Scientist: How does a small protein hold a site where exposed greasy side chains and open strand edges lie among lysines, arginines and aspartates? The target is a DUF2147 domain-containing protein from a Gammaproteobacteria bacterium.

Target: MQPSRLRHVFIPAWVALGILASTPPPADAASPSPVGLWKTVDDKTGQARSHVRISEAAGVLTGRIELILELDKRDAKCLACSGEKKNQPITGMTILEGVRRHRSAMHWDGGNILDPNDGKVYRVRLTPQRDGRTLEVRGYLGPFYRNQYWVRVD

Starting 83-residue minibinder: MSGYFEGFDLEIEEARYLEDGTLRVRIYVSQEEFGIEARVYVDIKDDEVTSLKEESLTNNDVMEMEASEEVKEALKEIVRENV

The two are predicted to dock like this:
Amino acid sequence: MQPSRLRHVFIPAWVALGILASTPPPADAASPSPVGLWKTVDDKTGQARSHVRISEAAGVLTGRIELILELDKRDAKCLACSGEKKNQPITGMTILEGVRRHRSAMHWDGGNILDPNDGKVYRVRLTPQRDGRTLEVRGYLGPFYRNQYWVRVD
Amino acid sequence: MSGYFEGFDLEIEEARYLEDGTLRVRIYVSQEEFGIEARVYVDIKDDEVTSLKEESLTNNDVMEMEASEEVKEALKEIVRENV
Repeated sequence: MQPSRLRHVFIPAWVALGILASTPPPADAASPSPVGLWKTVDDKTGQARSHVRISEAAGVLTGRIELILELDKRDAKCLACSGEKKNQPITGMTILEGVRRHRSAMHWDGGNILDPNDGKVYRVRLTPQRDGRTLEVRGYLGPFYRNQYWVRVD
Repeated sequence: MSGYFEGFDLEIEEARYLEDGTLRVRIYVSQEEFGIEARVYVDIKDDEVTSLKEESLTNNDVMEMEASEEVKEALKEIVRENV
């Protein structure tokens, strides 16, 4: 990106041209990442539970609960958690850690997700859906798994 | 079977036939190295896995689970050999 490199690599005419027939499918974004604010949904009831913000630093995703939607649970603490999170407020808690983009696939994994209701930590895979508004969150117990589908807030 | 369940201990705790002919198997799944333990229910009818559920050992919540066809075949073989 220095002048000594092909500074004309970014061709203006190509940029202007790229509007025509090379438009990708109508997805809002080419599923770039799970980064953003997501509404979590209970897989048993279909009810929204919380807002989780997923952010990225140095290629690693973390997710933090920003809001618990059930009013009577907004001051809830993680009684079942272990270590530093034991008895800590669930609002503001980091529940997703260590997740990185897979080198050759359209998903993020290698990290974990904490369920504050039972204090258990599960291996996790995140797959943004093509609609740009849905995130598949897959939690693993060995070879078994469960899917949740979170909905983008932002 | 070793690839799918490698490193896990599976103990069949109970197996019973339901009134519709479904075989329900309760399996304790554990791995000491990572502190994993869970109770899994596998329903088998007509040589097919029809249900997979995890029961939380902490709060007894029951949640549906999924598995690949290869994992389901491995489970059926384990059940055949031990039930």

Colleague: It has to cover the nonpolar surface without stranding polar groups. Every structure and binding effect here comes from computation, not experiment. Mutations are always in the binder, residues numbered above 100 belong to the target, and the parent is the best design so far.

Scientist: Take p.Glu54Met, p.Glu66Leu and p.Ser68Trp. Glu54 grazes Lys120, Tyr122, Leu141 and Arg146. Glu66 pairs backbones with Tyr145 and hydrogen-bonds to Asn147, while Ser68 brushes Tyr145. Is binding tighter or looser?

Colleague: Far looser, by prediction, so the starting design stays. No reliable pose emerges. Three polar residues turn hydrophobic together, and none can be blamed alone.

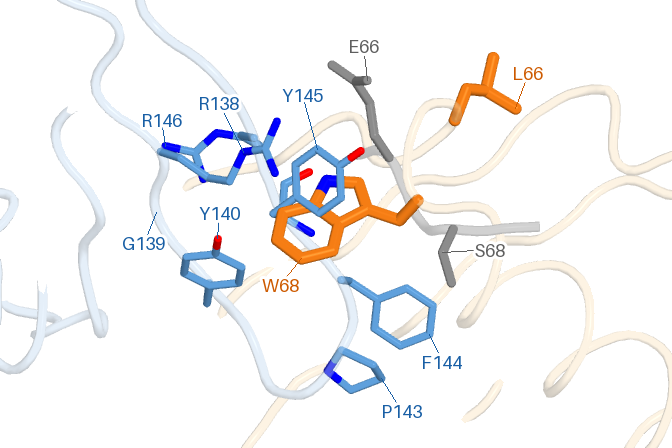
Close-up of p.Glu66Leu and p.Ser68Trp near target Pro143, Phe144 and Tyr145, with old side chains gray, new ones orange and target residues blue. In every panel, a dashed line is a polar contact in that particular model; some don't hold up in repeat predictions, and the text doesn't count them.

Scientist: Phe8 rests on Gly142. Would p.Phe8Tyr strengthen the grip?

Colleague: Yes, the modelled grip strengthens, making this the parent. Tyr8 still lies on Gly142. Binder Leu10, Val29 and Met65 gain packing on Pro143, Leu141 and Tyr145 respectively, while Phe5 leaves Phe144. Perhaps the hydroxyl helps the loop settle.

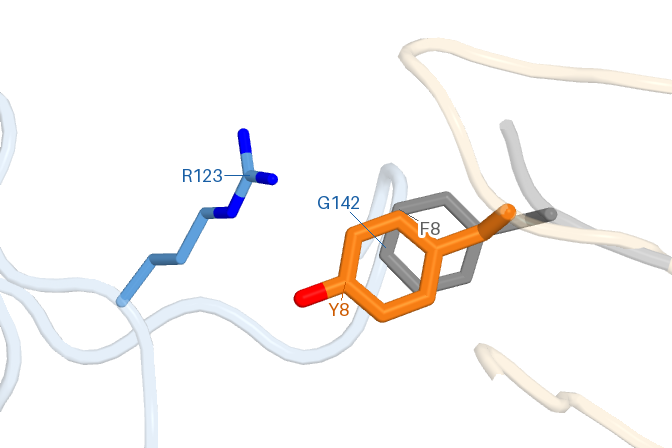
The p.Phe8Tyr site with target Arg123 and Gly142.

Scientist: Phe5 lies on Pro143, Phe34 skims Asn112 and Arg123, and Ala67 skims Pro143 through Tyr145. Should I expect a boost from p.Phe5Ser, p.Phe34Asp and p.Ala67Lys?

Colleague: No, expect a steep decline, with no dependable pose. Removing two rings while adding two charges may cost too much nonpolar surface.

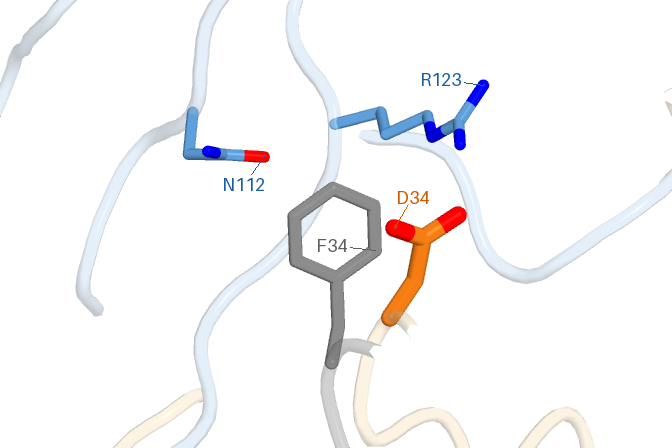
The p.Phe34Asp site with target Asn112 and Arg123.

Scientist: Would you keep or drop p.Tyr8Ser, at the residue covering Gly142?

Colleague: Either way; predicted binding doesn't shift, so Tyr8 stays. Ser8 hardly reaches Gly142, suggesting that the ring's packing is dispensable in this parent.

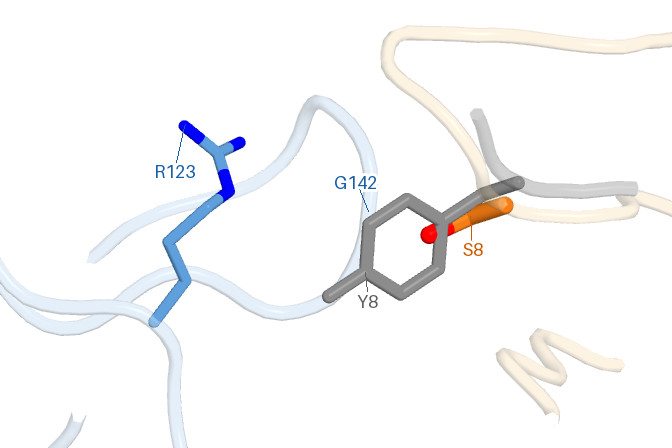
The p.Tyr8Ser site with target Arg123 and Gly142.

Scientist: Gly35 has no lasting target contact. Does p.Gly35Glu bind more tightly or more loosely?

Colleague: Neither; it is predicted to bind about as well, and the parent stands. Glu35 only grazes target Ser82, and binder Tyr4 meets Tyr140, apparently adding little.

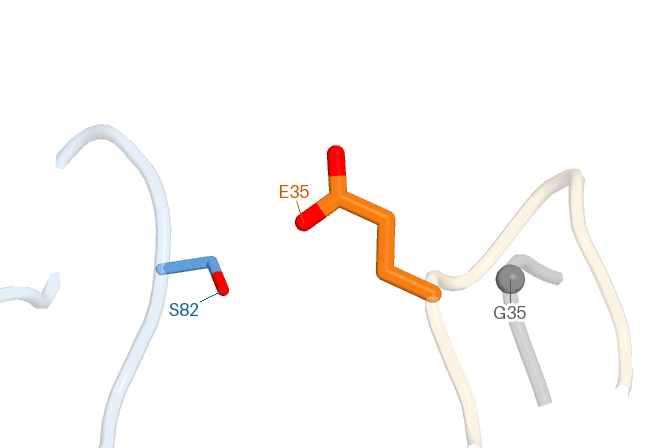
The p.Gly35Glu site with target Ser82.

Scientist: Would p.Phe34Asn, p.Ile36Phe and p.Ala67Leu strengthen the hold? Ile36 lightly touches Val121 and Leu141, and the other two make the glancing contacts described earlier.

Colleague: No, the computed hold is far weaker, and no pose is trustworthy. Losing the ring at 34 or crowding either other position could be responsible.

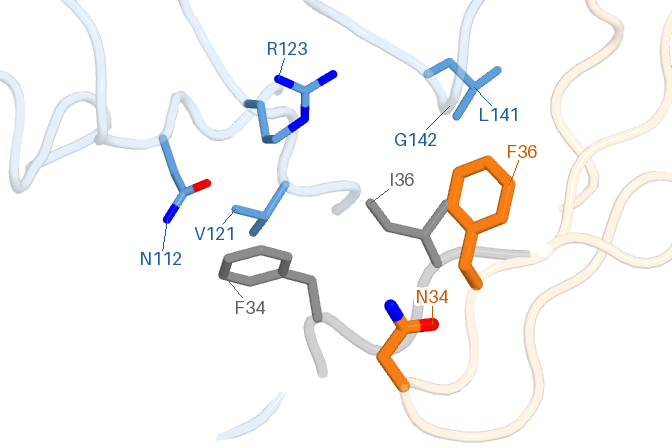
Close-up of p.Ile36Phe and p.Phe34Asn with target Asn112, Val121, Arg123 and Leu141.

Scientist: Should p.Ala67Glu alone boost binding, given that the alanine just brushes Pro143, Phe144 and Tyr145?

Colleague: No, expect a decline. The binder docks differently, and Glu67 finds no stable partner. A small residue probably fits best beside that nonpolar stretch.

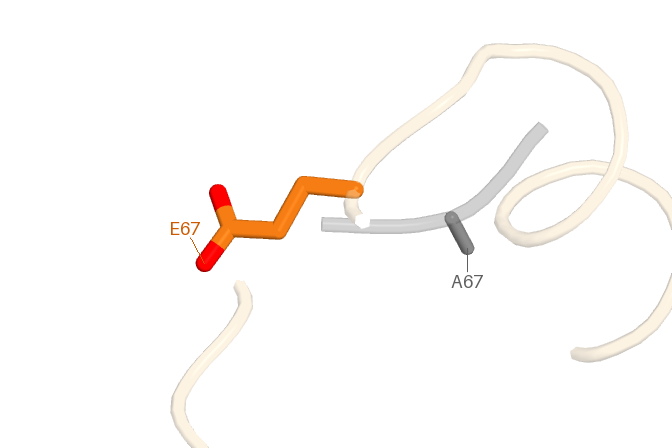
The p.Ala67Glu site, with no target residue close enough to draw.

Scientist: Keep or drop p.Phe34Leu, p.Glu37Asp and p.Glu64Tyr? Phe34 grazes Asn112 and Arg123, Glu37 grazes Lys120, and Glu64 grazes Arg146.

Colleague: Drop them; predicted binding suffers badly. The pose shifts, and binder Leu10 leaves Pro143. Asp37 gains a hydrogen bond to Lys120 involving backbone, but Leu34 and Tyr64 make only faint contact. Even a hydrophobic replacement may not match Phe34.

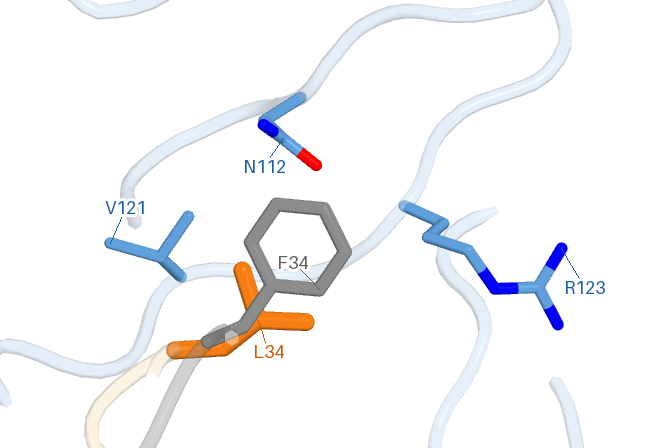
The p.Phe34Leu site with target Asn112, Val121 and Arg123.

Scientist: Glu33 skims Arg123, Glu66 pairs with Tyr145, and Leu75 sits against Phe144. Is binding tighter or looser with p.Glu33Gln, p.Glu66Gln and p.Leu75Ile?

Colleague: About the same in the model, so the parent remains. The pose moves and Gln33 loses contact, but Ile75 still meets Phe144. Gln66 keeps the backbone pairing and bonds to Asn147, so charge there seems optional.

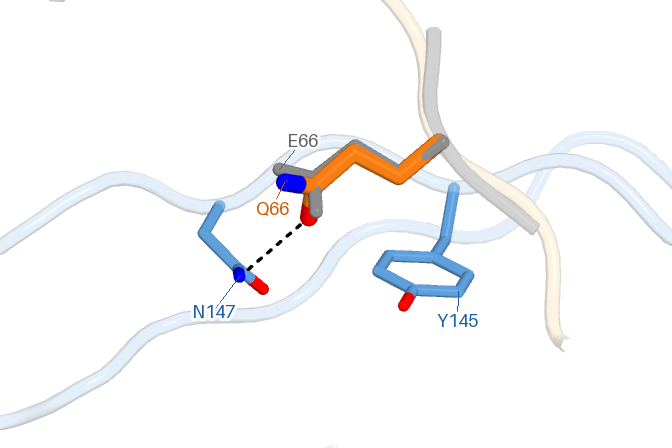
The p.Glu66Gln site with target Tyr145 and Asn147.

Scientist: Would p.Gln31Asn, p.Gly35Glu and p.Glu54Arg strengthen the grip? Gln31 brushes Arg123, Gly35 has no steady partner, and Glu54 now salt-bridges Lys120 and leans on Leu141.

Colleague: Yes, greatly, by prediction, and all three enter the parent. Arg54 hydrogen-bonds to Tyr122 and lies against it and Leu141. Glu35 gains a backbone-mediated bond to Lys120, while Asn31 loses contact. Since p.Gly35Glu alone was neutral, arginine's long stem and polar tip are a plausible source, though untested alone.

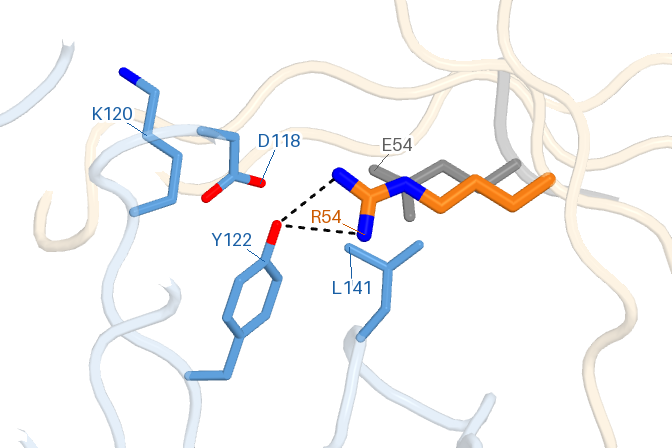
The p.Glu54Arg site with target Asp118, Lys120, Tyr122 and Leu141.

Scientist: Phe34 now nestles against Asn112, Val121 and Arg123, Glu35 bonds to Lys120, and Val40 contacts Phe144. Should p.Phe34Tyr, p.Glu35Leu and p.Val40Ala give a boost?

Colleague: No, expect a large decline. In a shifted pose, Tyr34 and Leu35 only graze their partners, though Ala40 still meets Phe144. Binder Ile36 gains Leu141 as Met65 loses it. Looser contact along the Lys120 strand may explain the drop.

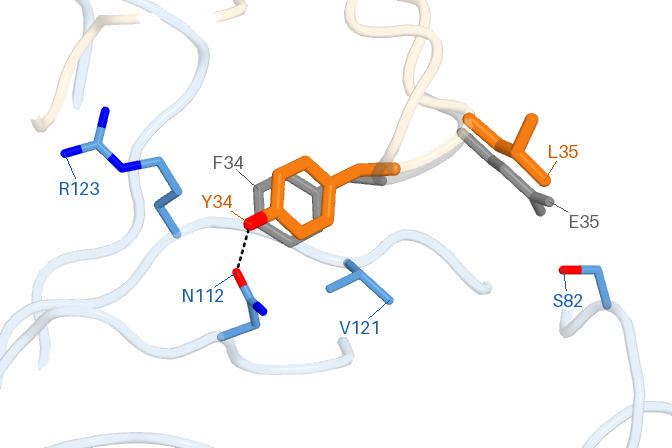
Close-up of p.Phe34Tyr and p.Glu35Leu with target Ser82, Asn112, Val121 and Arg123.

Scientist: Keep or drop p.Val29Phe, p.Arg54Met and p.Glu64Asp? Val29 contacts Leu141 and Phe144, Arg54 holds Tyr122 and Leu141, and Glu64 skims Arg146.

Colleague: Drop them; modelled binding suffers. Phe29 and Asp64 keep the same partners, but Met54 retains only Leu141. Packing rearranges nearby, with binder Tyr8 leaving Leu141 and Leu10 leaving Pro143. Either losing Tyr122 or adding bulk at 29 could matter.

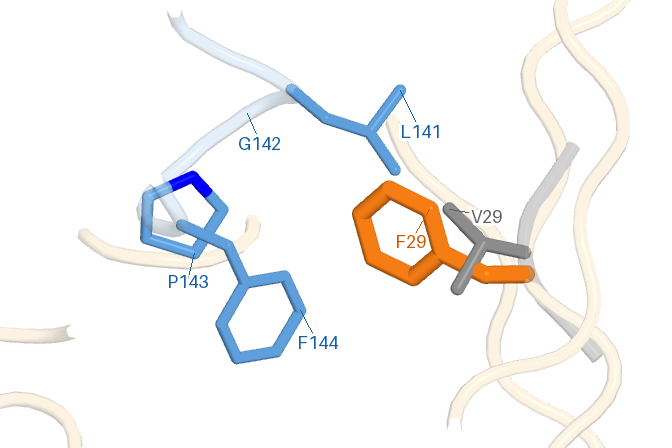
The p.Val29Phe site with target Leu141 through Phe144.

Scientist: Met65 touches Leu141, Phe144, Tyr145 and Arg146. Is p.Met65Leu tighter or looser?

Colleague: Neither; computed binding holds level, and Met65 stays. Leu65 keeps only Phe144, which may be the contact that matters here.

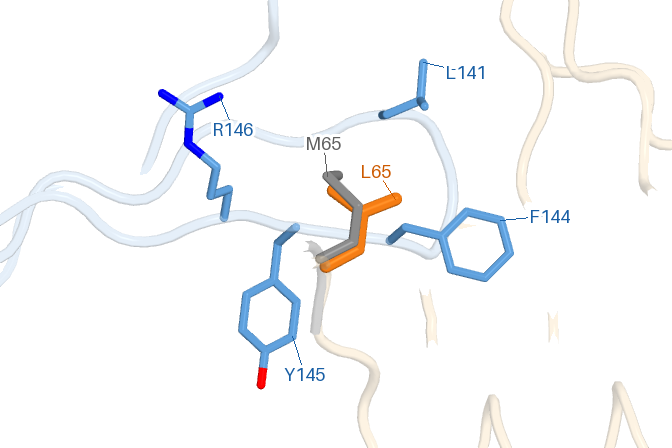
The p.Met65Leu site with target Leu141, Phe144, Tyr145 and Arg146.

Scientist: Glu35 has its backbone-mediated bond to Lys120. Would p.Glu35Tyr strengthen the hold?

Colleague: No, the predicted hold weakens. That bond survives and binder Arg54 even gains a salt bridge to Asp118, so the contacts don't explain the loss.

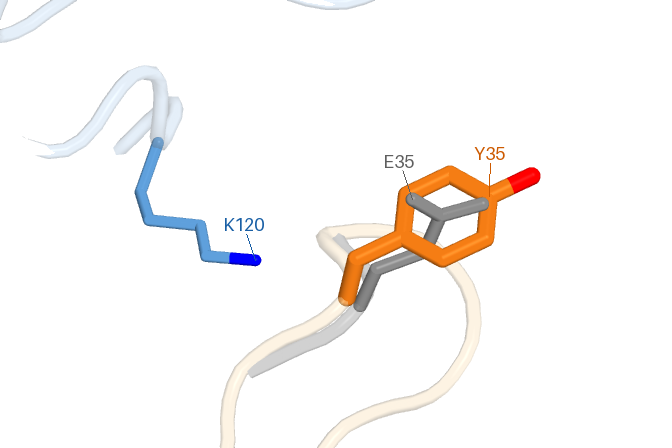
The p.Glu35Tyr site with target Lys120.

Scientist: Phe5 covers Gly142 and Pro143, Ile36 rests on Tyr122, and Glu66 bonds to Tyr145 and Asn147. Should I expect a boost from p.Phe5Ile, p.Ile36Trp and p.Glu66Leu?

Colleague: No, expect a sharp fall, with no credible pose. Leucine at 66 and a ring at 36 each accompanied that result before, making both suspects. Leucine's side chain cannot hydrogen-bond, and tryptophan may be too large.

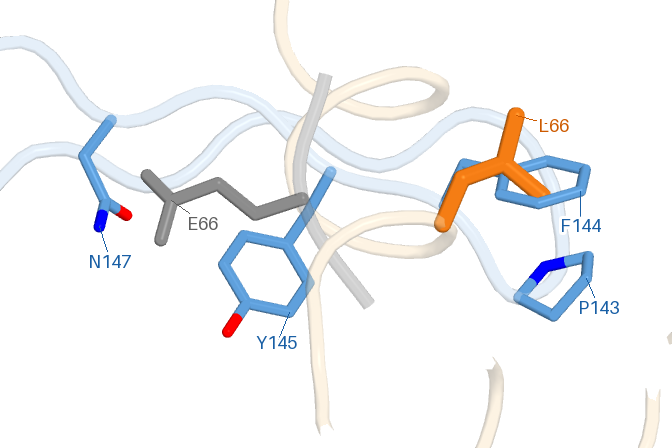
The p.Glu66Leu site with target Pro143, Phe144, Tyr145 and Asn147.

Scientist: Keep or drop p.Ser2Asn, p.Phe5Ser and p.Leu52Ile? Ser2 has no regular partner, Phe5 covers Gly142 and Pro143, and Leu52 contacts Phe144.

Colleague: Keep them; predicted binding improves, giving a new parent. Asn2 stays free, Ser5 retains Gly142, and Ile52 retains Phe144. Binder Tyr4 now packs against and hydrogen-bonds to Asp109, with a backbone-mediated bond to Arg123. A smaller residue 5 may let that loop reposition, although Ser5 also appeared in a variant that lost its pose, so context matters.

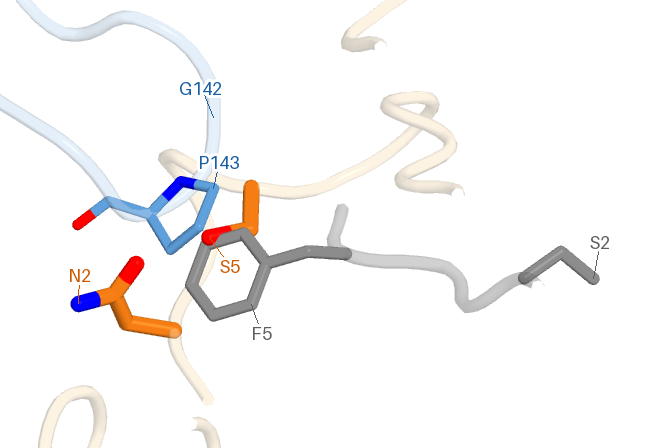
Close-up of p.Phe5Ser and p.Ser2Asn with target Gly142 and Pro143.

Scientist: Tyr4 bonds to Asp109 and Arg123 and lies against Arg125 and Tyr140. Tyr8 covers Leu141 and Gly142, and Ile52 meets Phe144. Are p.Tyr4Ile, p.Tyr8Phe and p.Ile52Leu together tighter or looser?

Colleague: Looser, in the prediction. Phe8 and Leu52 keep their partners, but Ile4 merely brushes Pro143, and binder Glu6 loses its bond to Arg123. The loop probably loses its anchor.

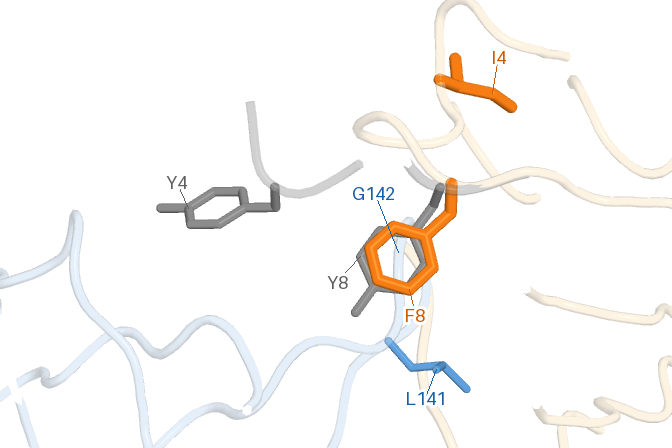
Close-up of p.Tyr4Ile and p.Tyr8Phe with target Leu141 and Gly142.

Scientist: Would p.Tyr4Phe, p.Ala38Val and p.Met63Lys strengthen the grip? Tyr4 has those same partners, Ala38 touches Leu141, and Met63 lies along Arg146.

Colleague: No, the modelled grip weakens. Phe4 moves to Pro143, and Glu6 again releases Arg123. Val38 keeps Leu141, while Lys63 salt-bridges Asp115 but sits near the like-charged Arg146. The missing hydroxyl at 4 is a likely contributor, and repulsion may add to it.

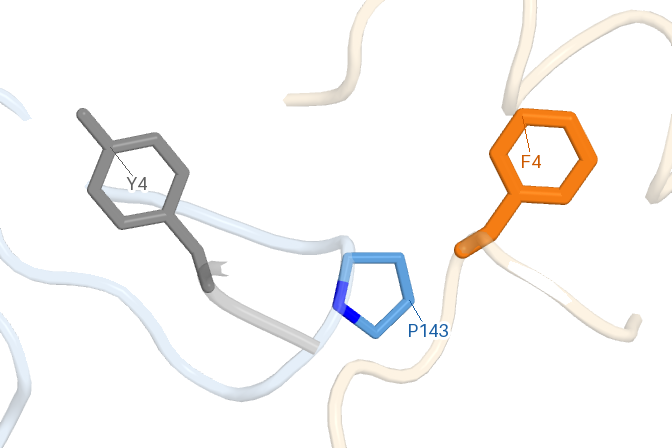
The p.Tyr4Phe site with target Pro143.

Scientist: Arg54 holds Tyr122 and Leu141, Ser68 grazes Tyr145, and Val71 rests on Pro143. Should p.Arg54Asn, p.Ser68Val and p.Val71Ser boost binding?

Colleague: No, expect a large decline. Asn54 bonds to Lys120 instead. Val68 packs on Tyr140 and pairs backbones with Pro143, which Ser71 still touches. But the pose shifts, and binder Tyr4 and Glu6 release Arg123. The new contacts apparently cannot replace the old ones.

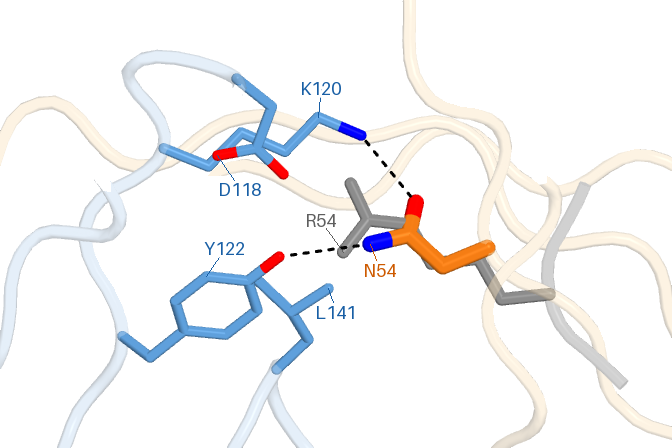
The p.Arg54Asn site with target Asp118, Lys120, Tyr122 and Leu141.

Scientist: Which design comes out best overall?

Colleague: The one carrying p.Ser2Asn, p.Phe5Ser, p.Phe8Tyr, p.Gln31Asn, p.Gly35Glu, p.Leu52Ile and p.Glu54Arg. It is predicted to bind far better than the start, with a confidently modelled interface.

Its sequence: MNGYSEGYDLEIEEARYLEDGTLRVRIYVSNEEFEIEARVYVDIKDDEVTSIKRESLTNNDVMEMEASEEVKEALKEIVRENV

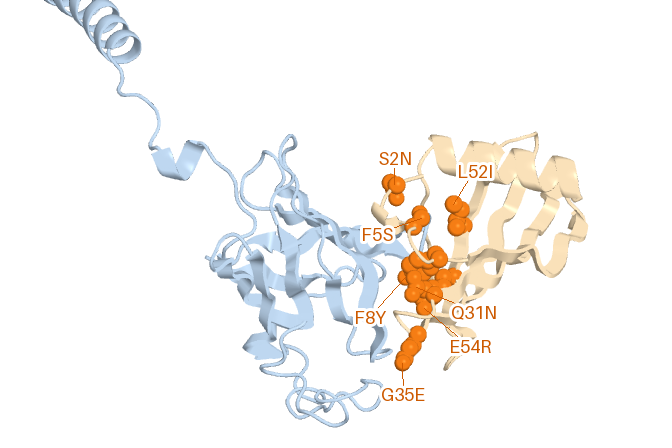
The final complex, with the target pale blue, the binder pale orange and side chains that differ from the start as orange spheres.

Scientist: What does this target want from a binder?

Colleague: The predictions favor nonpolar cover for target Leu141 through Phe144, supplied by binder Leu10, Val29, Ala38, Val40, Val42, Ile52, Met65, Val71 and Leu75. Similar aliphatic residues appear acceptable at 65 and 75.

Around that patch, they favor tyrosine at 4 reaching Asp109, arginine at 54 against Tyr122, and phenylalanine at 34 against Asn112, Val121 and Arg123. Position 66 suits glutamate or glutamine, pairing backbones with Tyr145 and bonding to Asn147. Binder Glu6 and Glu35 add backbone-mediated bonds to Arg123 and Lys120.

They disfavor glutamate at 67 and tyrosine at 35. Less certainly, because those mutations came in groups, they argue against rings at 36, leucine at 66, and replacing Tyr4, Phe34 or Arg54.